Side-chain replacements in a nanobody designed against GpW

The starting design was a 118-residue nanobody (VHH), modelled against the helices of the GpW protein from Desulfocapsaceae. Its CDR2 lay along one helical stretch, its CDR3 along another, and its CDR1 reached both. All structures and binding effects were obtained computationally, and none was measured. Residues are numbered sequentially along each chain, without an antibody numbering scheme.

Target sequence: MAFTQTDIDNIERALVDVALGKRVTSITIDGDRTDFADGATINQLKSLLALVKSSVAGSSFSPRTIAKHGRRR

Starting nanobody: EVQLQESGGGLVQAGGSLRLSCAASGSTSDILLMGWYRQAPGKQREVVAVIMRTGYARYVDSVKGRFTISRDNAKNTVYLQMNSLKPEDTAVYYCNVELFYEPGGQEWGKGTLVTVSS

Structure prediction before any mutation:
């Protein structure tokens, strides 16, 4: 599994939307939908961004780490 | 830790323009988002515009088409170009940053007053 700069951009755009007061319930990461049950929070998006940025830098990651943030099909 | 300094506020007639600037100093590599907020007397602070490092920006509906947020990443400075100003734009305008690694997450400027006369 490899994340890209596009995945970083998607999370950062969601951060802007949430900062504007918009409700963000899902974003696309690595072609998959990631859902947020009660709308994404700034802290959730910052945590996800940190994980994705480390993976773009060539680090591997476990899917179990992402599942803690409410990922859905 | 980040410090923010706003400038460019003042008194202007309706229909006029102002450009606000906010320079960030300190641990500026941690800045994730920059934005402008405003607070009119007796009202709650409201978001005006937010911009990320790549230039992606969003605006509250009441200022779309009149205000433009931009940033100079080399100077860690965010700008708000305010055109076609209306008396309802009168407020103290605050610069804000969202920090990536900093606990608590945000820093605020002291504000700059914009007064729009009819």
């Amino acid at each position: 599994m490899a994340f890209t700069q596009t995945d970083i951009d998607n999370i950062e755009r969601a951060l802007v939307d949430v900062a504007l007061g918009k409700r963000v319930t899902s974003i696309t990461i690595d072609g998959d939908r990631t859902d947020f049950a009660d709308g994404a929070t700034i802290n959730q998006l910052k945590s996800l961004l940190a994980l994705v940025k480390s993976s773009v830098a060539g680090s591997s990651f476990s899917p179990r780490t992402i599942a803690k943030h409410g990922r859905r099909r | 830790e980040v410090q923010l300094q706003e400038s460019g506020g003042g008194l202007v007639q309706a229909g006029g323009s102002l450009r606000l600037s906010c320079a960030a100093s300190g641990s500026t590599s941690d800045i994730l988002l920059m934005g402008w907020y405003r607070q009119a007397p007796g009202k709650q602070r409201e978001v005006v515009a937010v911009i990320m490092r790549t230039g992606y920006a969003r605006y509250v509906d009441s200022v779309k088409g009149r205000f433009t947020i931009s940033r100079d990443n080399a100077k860690n400075t965010v700008y708000l170009q305010m055109n076609s100003l209306k008396p309802e734009d009168t407020a103290v305008y605050y610069c804000n940053v969202e920090l990536f690694y900093e606990p608590g997450g945000q820093e605020w400027g002291k504000g700059t007053l914009v007064t729009v006369s009819s």

Binder residues V47, V50, M52, Y56 and R58 covered the hydrophobic target patch of V16, A19 and L20 and parts of its charged rim. Binder L32 and L33 rested on target L15. In CDR3, E98 formed a salt bridge with target K46, while F100 lay against target K46, L49, A50 and K53. Each candidate was compared with the parent sequence, meaning the best design up to that point. All replacements refer to the binder.

Y56→V + G105→D gave weaker predicted binding. The tyrosine had lain across target R13 and V16, a span that valine probably cannot cover, and aspartate put a charge where glycine had only grazed target K46. The candidate could not be placed reliably, so its own contacts were unknown.

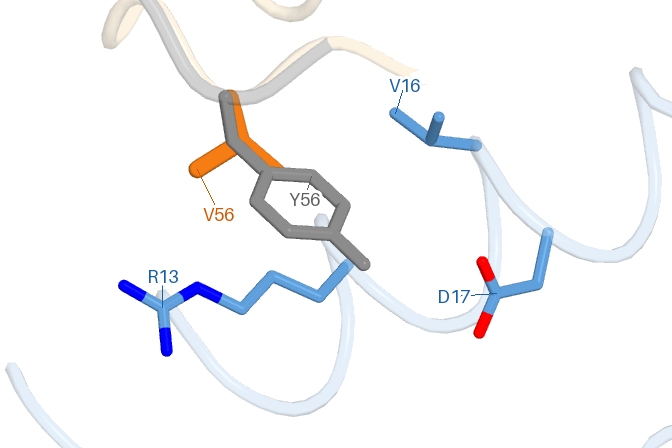
Y56→V overlaid on the parent pose near target R13, V16 and D17, with the old side chain gray, the new one orange and target residues blue. Each close-up shows one of several predicted models, with close polar atoms joined by dashes; the description keeps to bonds found in a majority of the models.

L33→I + L99→N was inferior by the score. L33 had contacted target L15, and L99 had made a backbone hydrogen bond to target K46. Branching nearer the backbone at 33 or added polarity at 99 may have disturbed the loops, but no dependable pose emerged to show this.

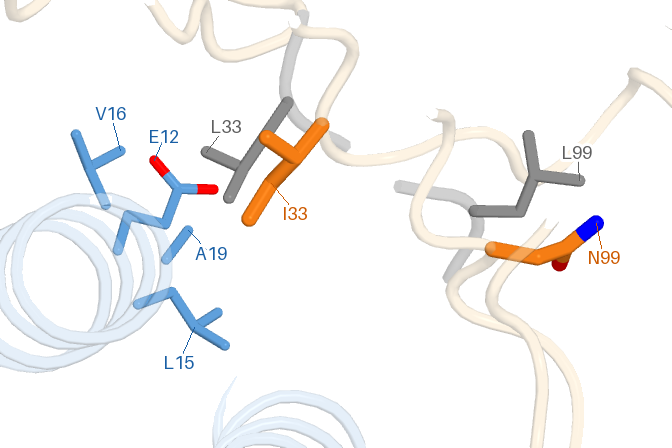
L33→I + L99→N, shown with target E12, L15, V16 and A19.

L32→F + Y56→F came out behind in the prediction, with an uncertain binding mode. A rigid ring replaced the leucine that had touched target L15 and L49, while position 56 kept its ring but lost its hydroxyl beside target R13 and D17. Either change could have been responsible.

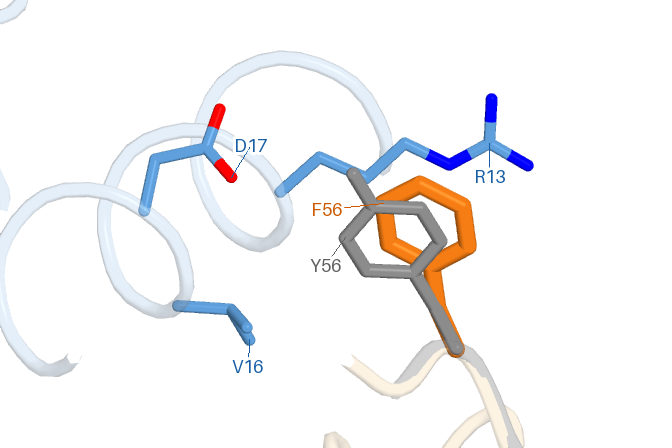
Y56→F overlaid on the parent pose, with target R13, V16 and D17.

L33→F + Y56→N was expected to be a weaker binder. Phenylalanine may have crowded the contact with target L15, and asparagine offered little surface to lay over target R13 and V16. The pose was too uncertain to test either explanation.

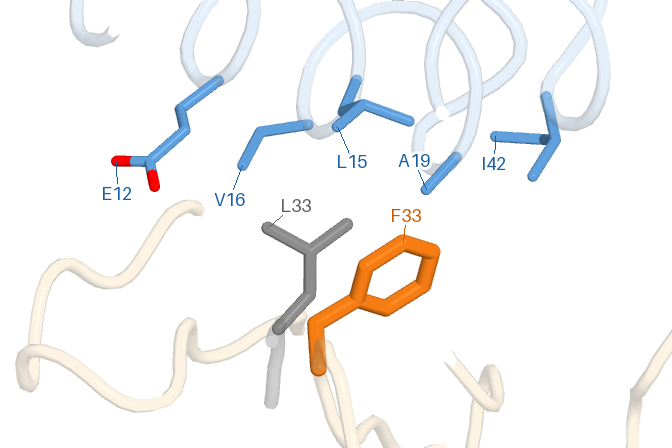
L33→F among target E12, L15, V16, A19 and I42.

V50→I + R58→Q came out ahead in the prediction and became the parent sequence. Isoleucine kept the contacts with target V16, A19 and L20, adding a carbon to that hydrophobic patch. R58 had formed a salt bridge with target D17 but also sat near the positive target K22. Glutamine gave up the bridge and hydrogen-bonded to K22, while binder Y56 gained a hydrogen bond to D17. Both charged target residues thus had neutral partners, which may have helped.

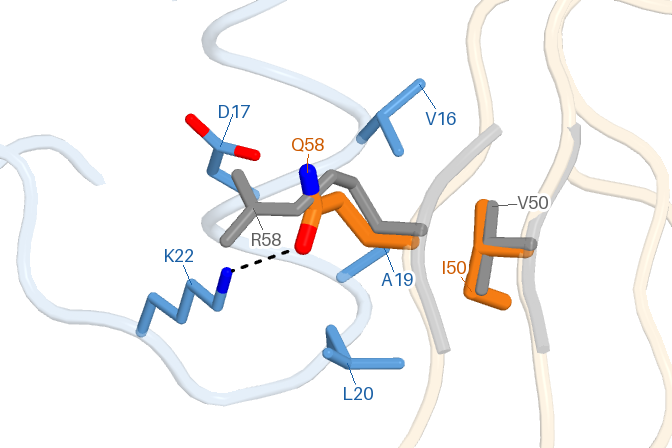
R58→Q + V50→I beside target V16, D17, A19, L20 and K22.

With L32→Y + Q58→W, predicted binding was far weaker, and no credible pose was found. Large rings replaced the leucine against target L15 and L49 and the glutamine bonded to target K22. Crowding at either site was a plausible cause.

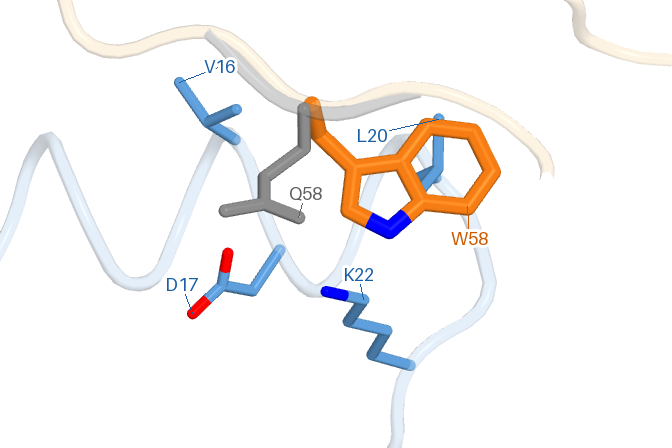
Q58→W overlaid on the parent pose, with target V16, D17, L20 and K22.

Q58→K + G104→L was inferior to the parent sequence by the score. Lysine restored the salt bridge with target D17, but brought a positive charge back near target K22, and the hydrogen bonds from binder positions 56 and 58 disappeared. L104 gained a contact with target N43, although losing glycine may have restricted CDR3. The new contacts apparently did not repay these costs.

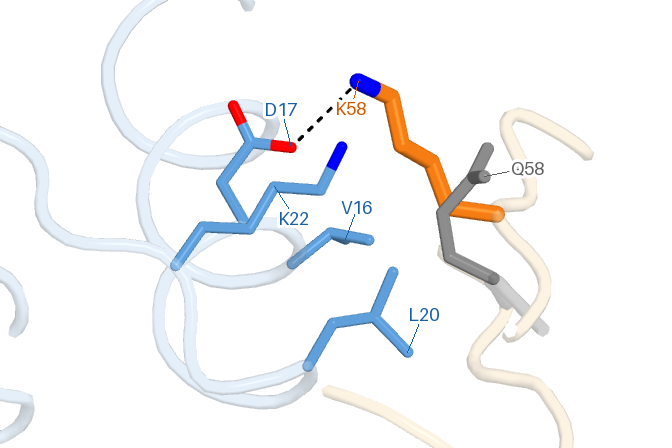
Q58→K near target V16, D17, L20 and K22.

M52→N + E102→F was expected to be a stronger binder and was carried forward. Methionine had lain against target E12, R13 and V16. The shorter asparagine kept the V16 contact and hydrogen-bonded to the backbone of E12. At 102, a backbone hydrogen bond to target K46 gave way to phenylalanine packing against target N43 and K46, whose long side chain can support a ring. Either gain may have outweighed the loss of contact between binder L32 and target L15.

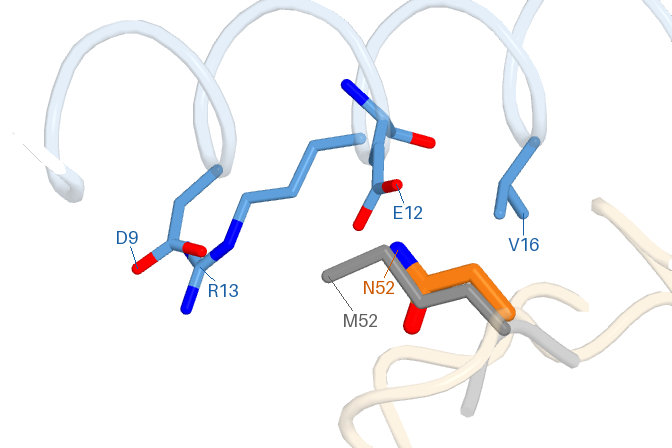
M52→N alongside target D9, E12, R13 and V16.

I50→V + Q58→R left predicted binding about the same, and the parent sequence was kept. Valine touched the same target residues as isoleucine, and arginine again paired with target D17 while lying close to target K22. Since this reversed an earlier favorable pair, the advantage of I50 and Q58 seemed to depend on the rest of the sequence.

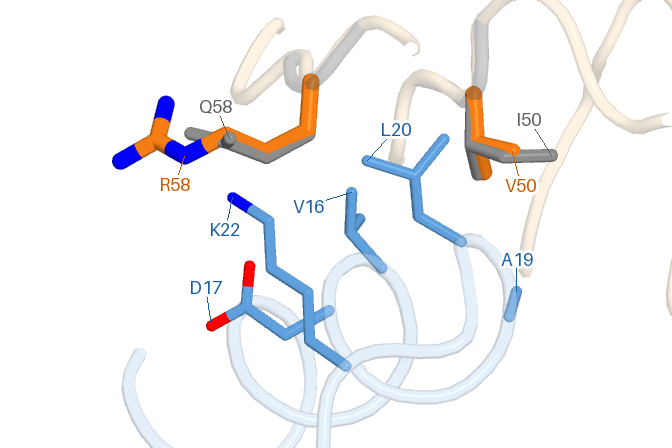
Q58→R + I50→V with target V16, D17, A19, L20 and K22.

For I51→Y + L99→F, predicted binding was weaker. Position 51 still only brushed target V16, and position 99 kept its backbone hydrogen bond to target K46. Binder L32 regained target L15, while binder E98 lost target I42. Neither ring added a contact, and the interface did not clearly explain the decline.

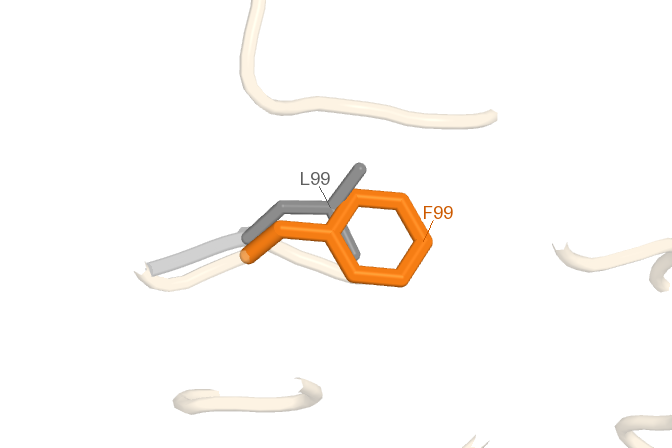
L99→F, with no target residue close enough to be drawn.

I51→Q + E98→L was level with the parent sequence by the score and was not adopted. Position 51 remained marginal. Leucine at 98 kept the contact with target I42 but could not form the salt bridge with target K46. Binder L32 also lost K46, and binder I50 lost target L20. The salt bridge therefore appeared dispensable in this setting.

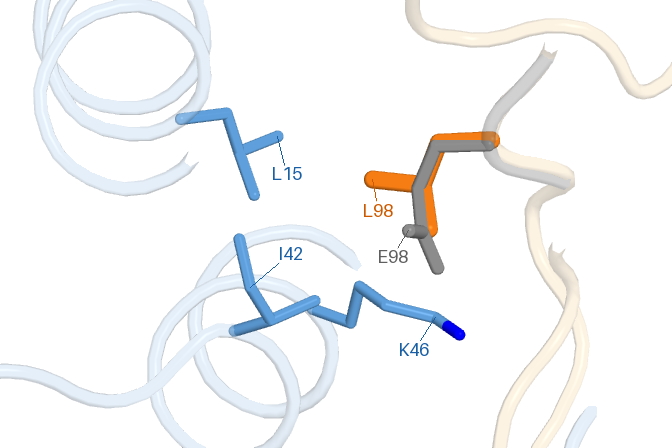
E98→L near target L15, I42 and K46, with the parent binder overlaid on the new pose.

A57→L + F102→Y made no appreciable difference to the prediction, so the parent sequence stood. Leucine, like alanine, scarcely reached target V16. Tyrosine only skimmed target K46, where phenylalanine had packed against both N43 and K46, and binder I50 lost target L20. Why these losses cost so little was unclear.

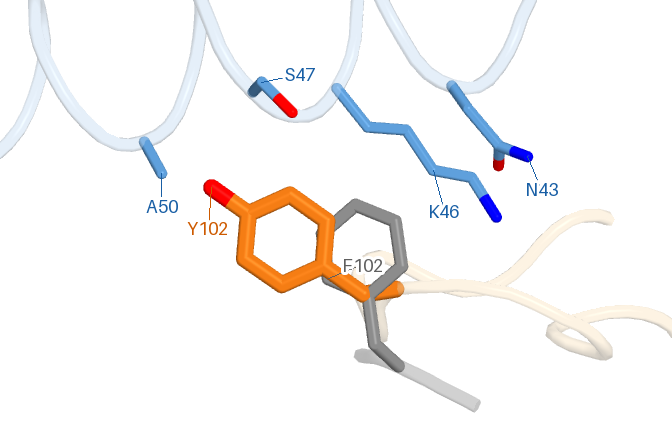
F102→Y beside target N43, K46, S47 and A50.

D30→L + F102→W was superior by the score and became the parent sequence. Aspartate had made no lasting target contact, whereas leucine lay against R71 in a target loop. Tryptophan exchanged the contact with target N43 for one with S47 and stayed on K46. It also hydrogen-bonded to S47, which its ring NH permits and a phenylalanine ring does not. Binder F100 regained target K53. The contributions of the two replacements could not be separated.

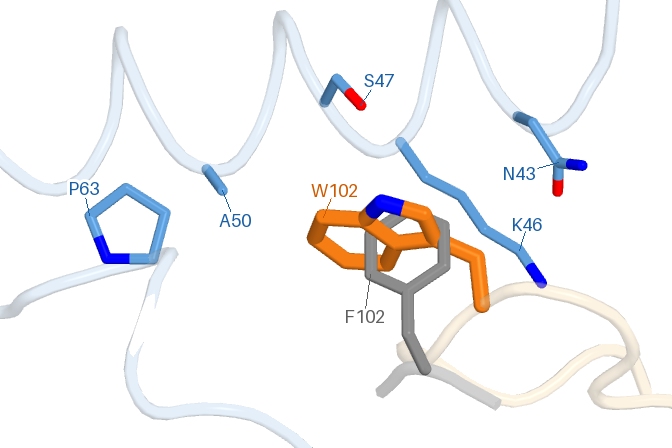
F102→W among target N43, K46, S47, A50 and P63, with the parent binder overlaid on the new pose.

L30→V + N52→F fell far behind in the prediction and had no reliable pose. Valine shortened the side chain that had reached target R71. Phenylalanine could not supply the side-chain hydrogen bond to the target E12 backbone, and may have fitted poorly where asparagine and flexible methionine had been accommodated.

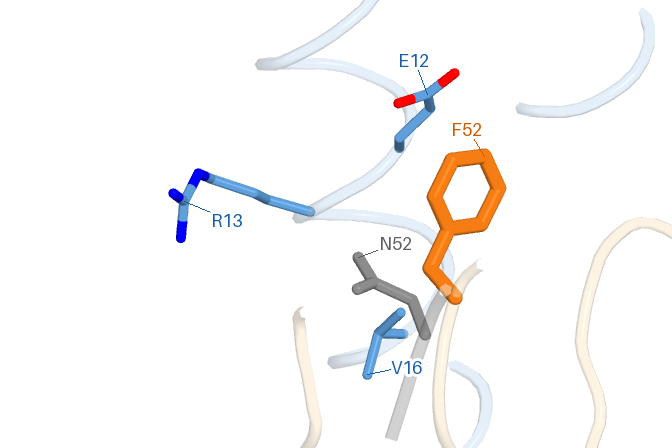
N52→F facing target E12, R13 and V16.

F100→L + G105→P was expected to bind more weakly. Of the surface formed by target K46, L49, A50 and K53, leucine retained only L49, and proline lost the faint contact of glycine with K46. Binder Y101 lost its backbone hydrogen bond to K46, and binder W102 no longer packed against K46 or S47. The smaller side chain, the stiffer backbone or both had probably unsettled CDR3.

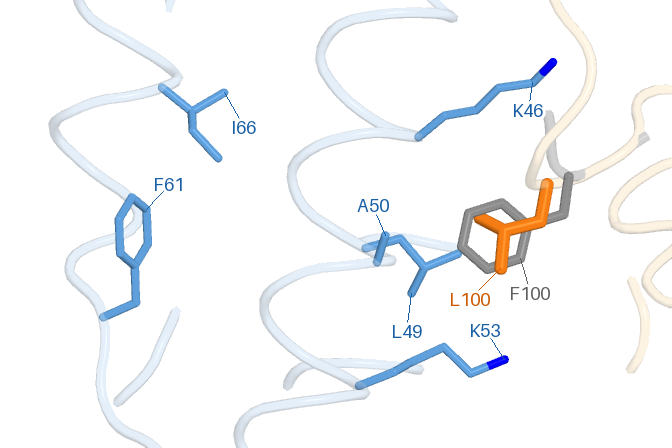
F100→L with target K46, L49, A50, K53, F61 and I66.

L33→G + G104→S was far inferior by the score. Glycine removed the side chain that had covered target L15 and V16. Serine may have altered the backbone geometry through which G104 had hydrogen-bonded to target K46. With the pose unresolved, both explanations remained tentative.

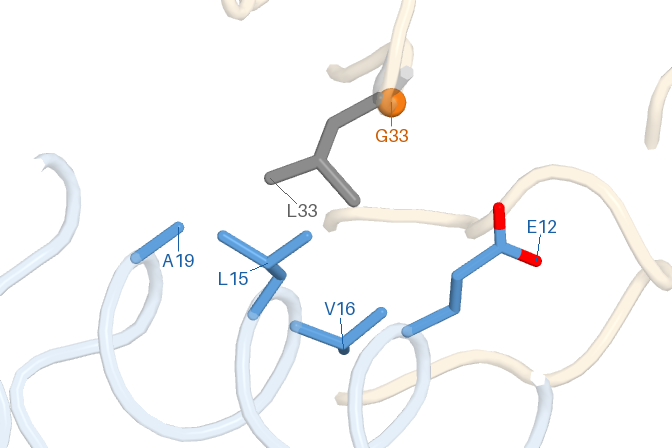
L33→G overlaid on the parent pose, with target E12, L15, V16 and A19.

The best design overall carried D30→L + V50→I + M52→N + R58→Q + E102→W. Its interface was modelled with confidence, and it was expected to be a far stronger binder than the starting design.

Final nanobody: EVQLQESGGGLVQAGGSLRLSCAASGSTSLILLMGWYRQAPGKQREVVAIINRTGYAQYVDSVKGRFTISRDNAKNTVYLQMNSLKPEDTAVYYCNVELFYWPGGQEWGKGTLVTVSS

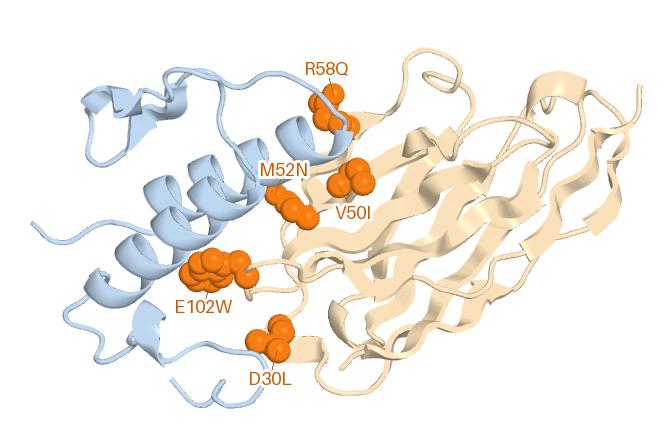
The final complex, with the target pale blue, the binder pale orange and side chains that differ from the start as orange spheres.

The predictions favored aliphatic side chains over target L15, V16, A19, L20 and L49, supplied by leucine at binder positions 32 and 33, valine at 47 and isoleucine or valine at 50. On the polar rim they favored N52 against the target E12 backbone, Y56 over target R13 and D17, and Q58 toward target K22, although arginine at 58 was tolerated. Binder R53 added a salt bridge with target E12, and binder L30 reached target R71.

Target K46 was the focus of CDR3. The favored arrangement held it with backbone hydrogen bonds from binder L99, Y101 and G104 and flanked it with F100 and W102, the latter also bonding to target S47. The salt bridge from binder E98 seemed optional. The predictions argued against rings at binder positions 32, 33 and 52, a smaller residue at 100, and replacing L33, Y56, L99, G104 or G105. Because every candidate carried two replacements, these preferences remained inferences from pairs.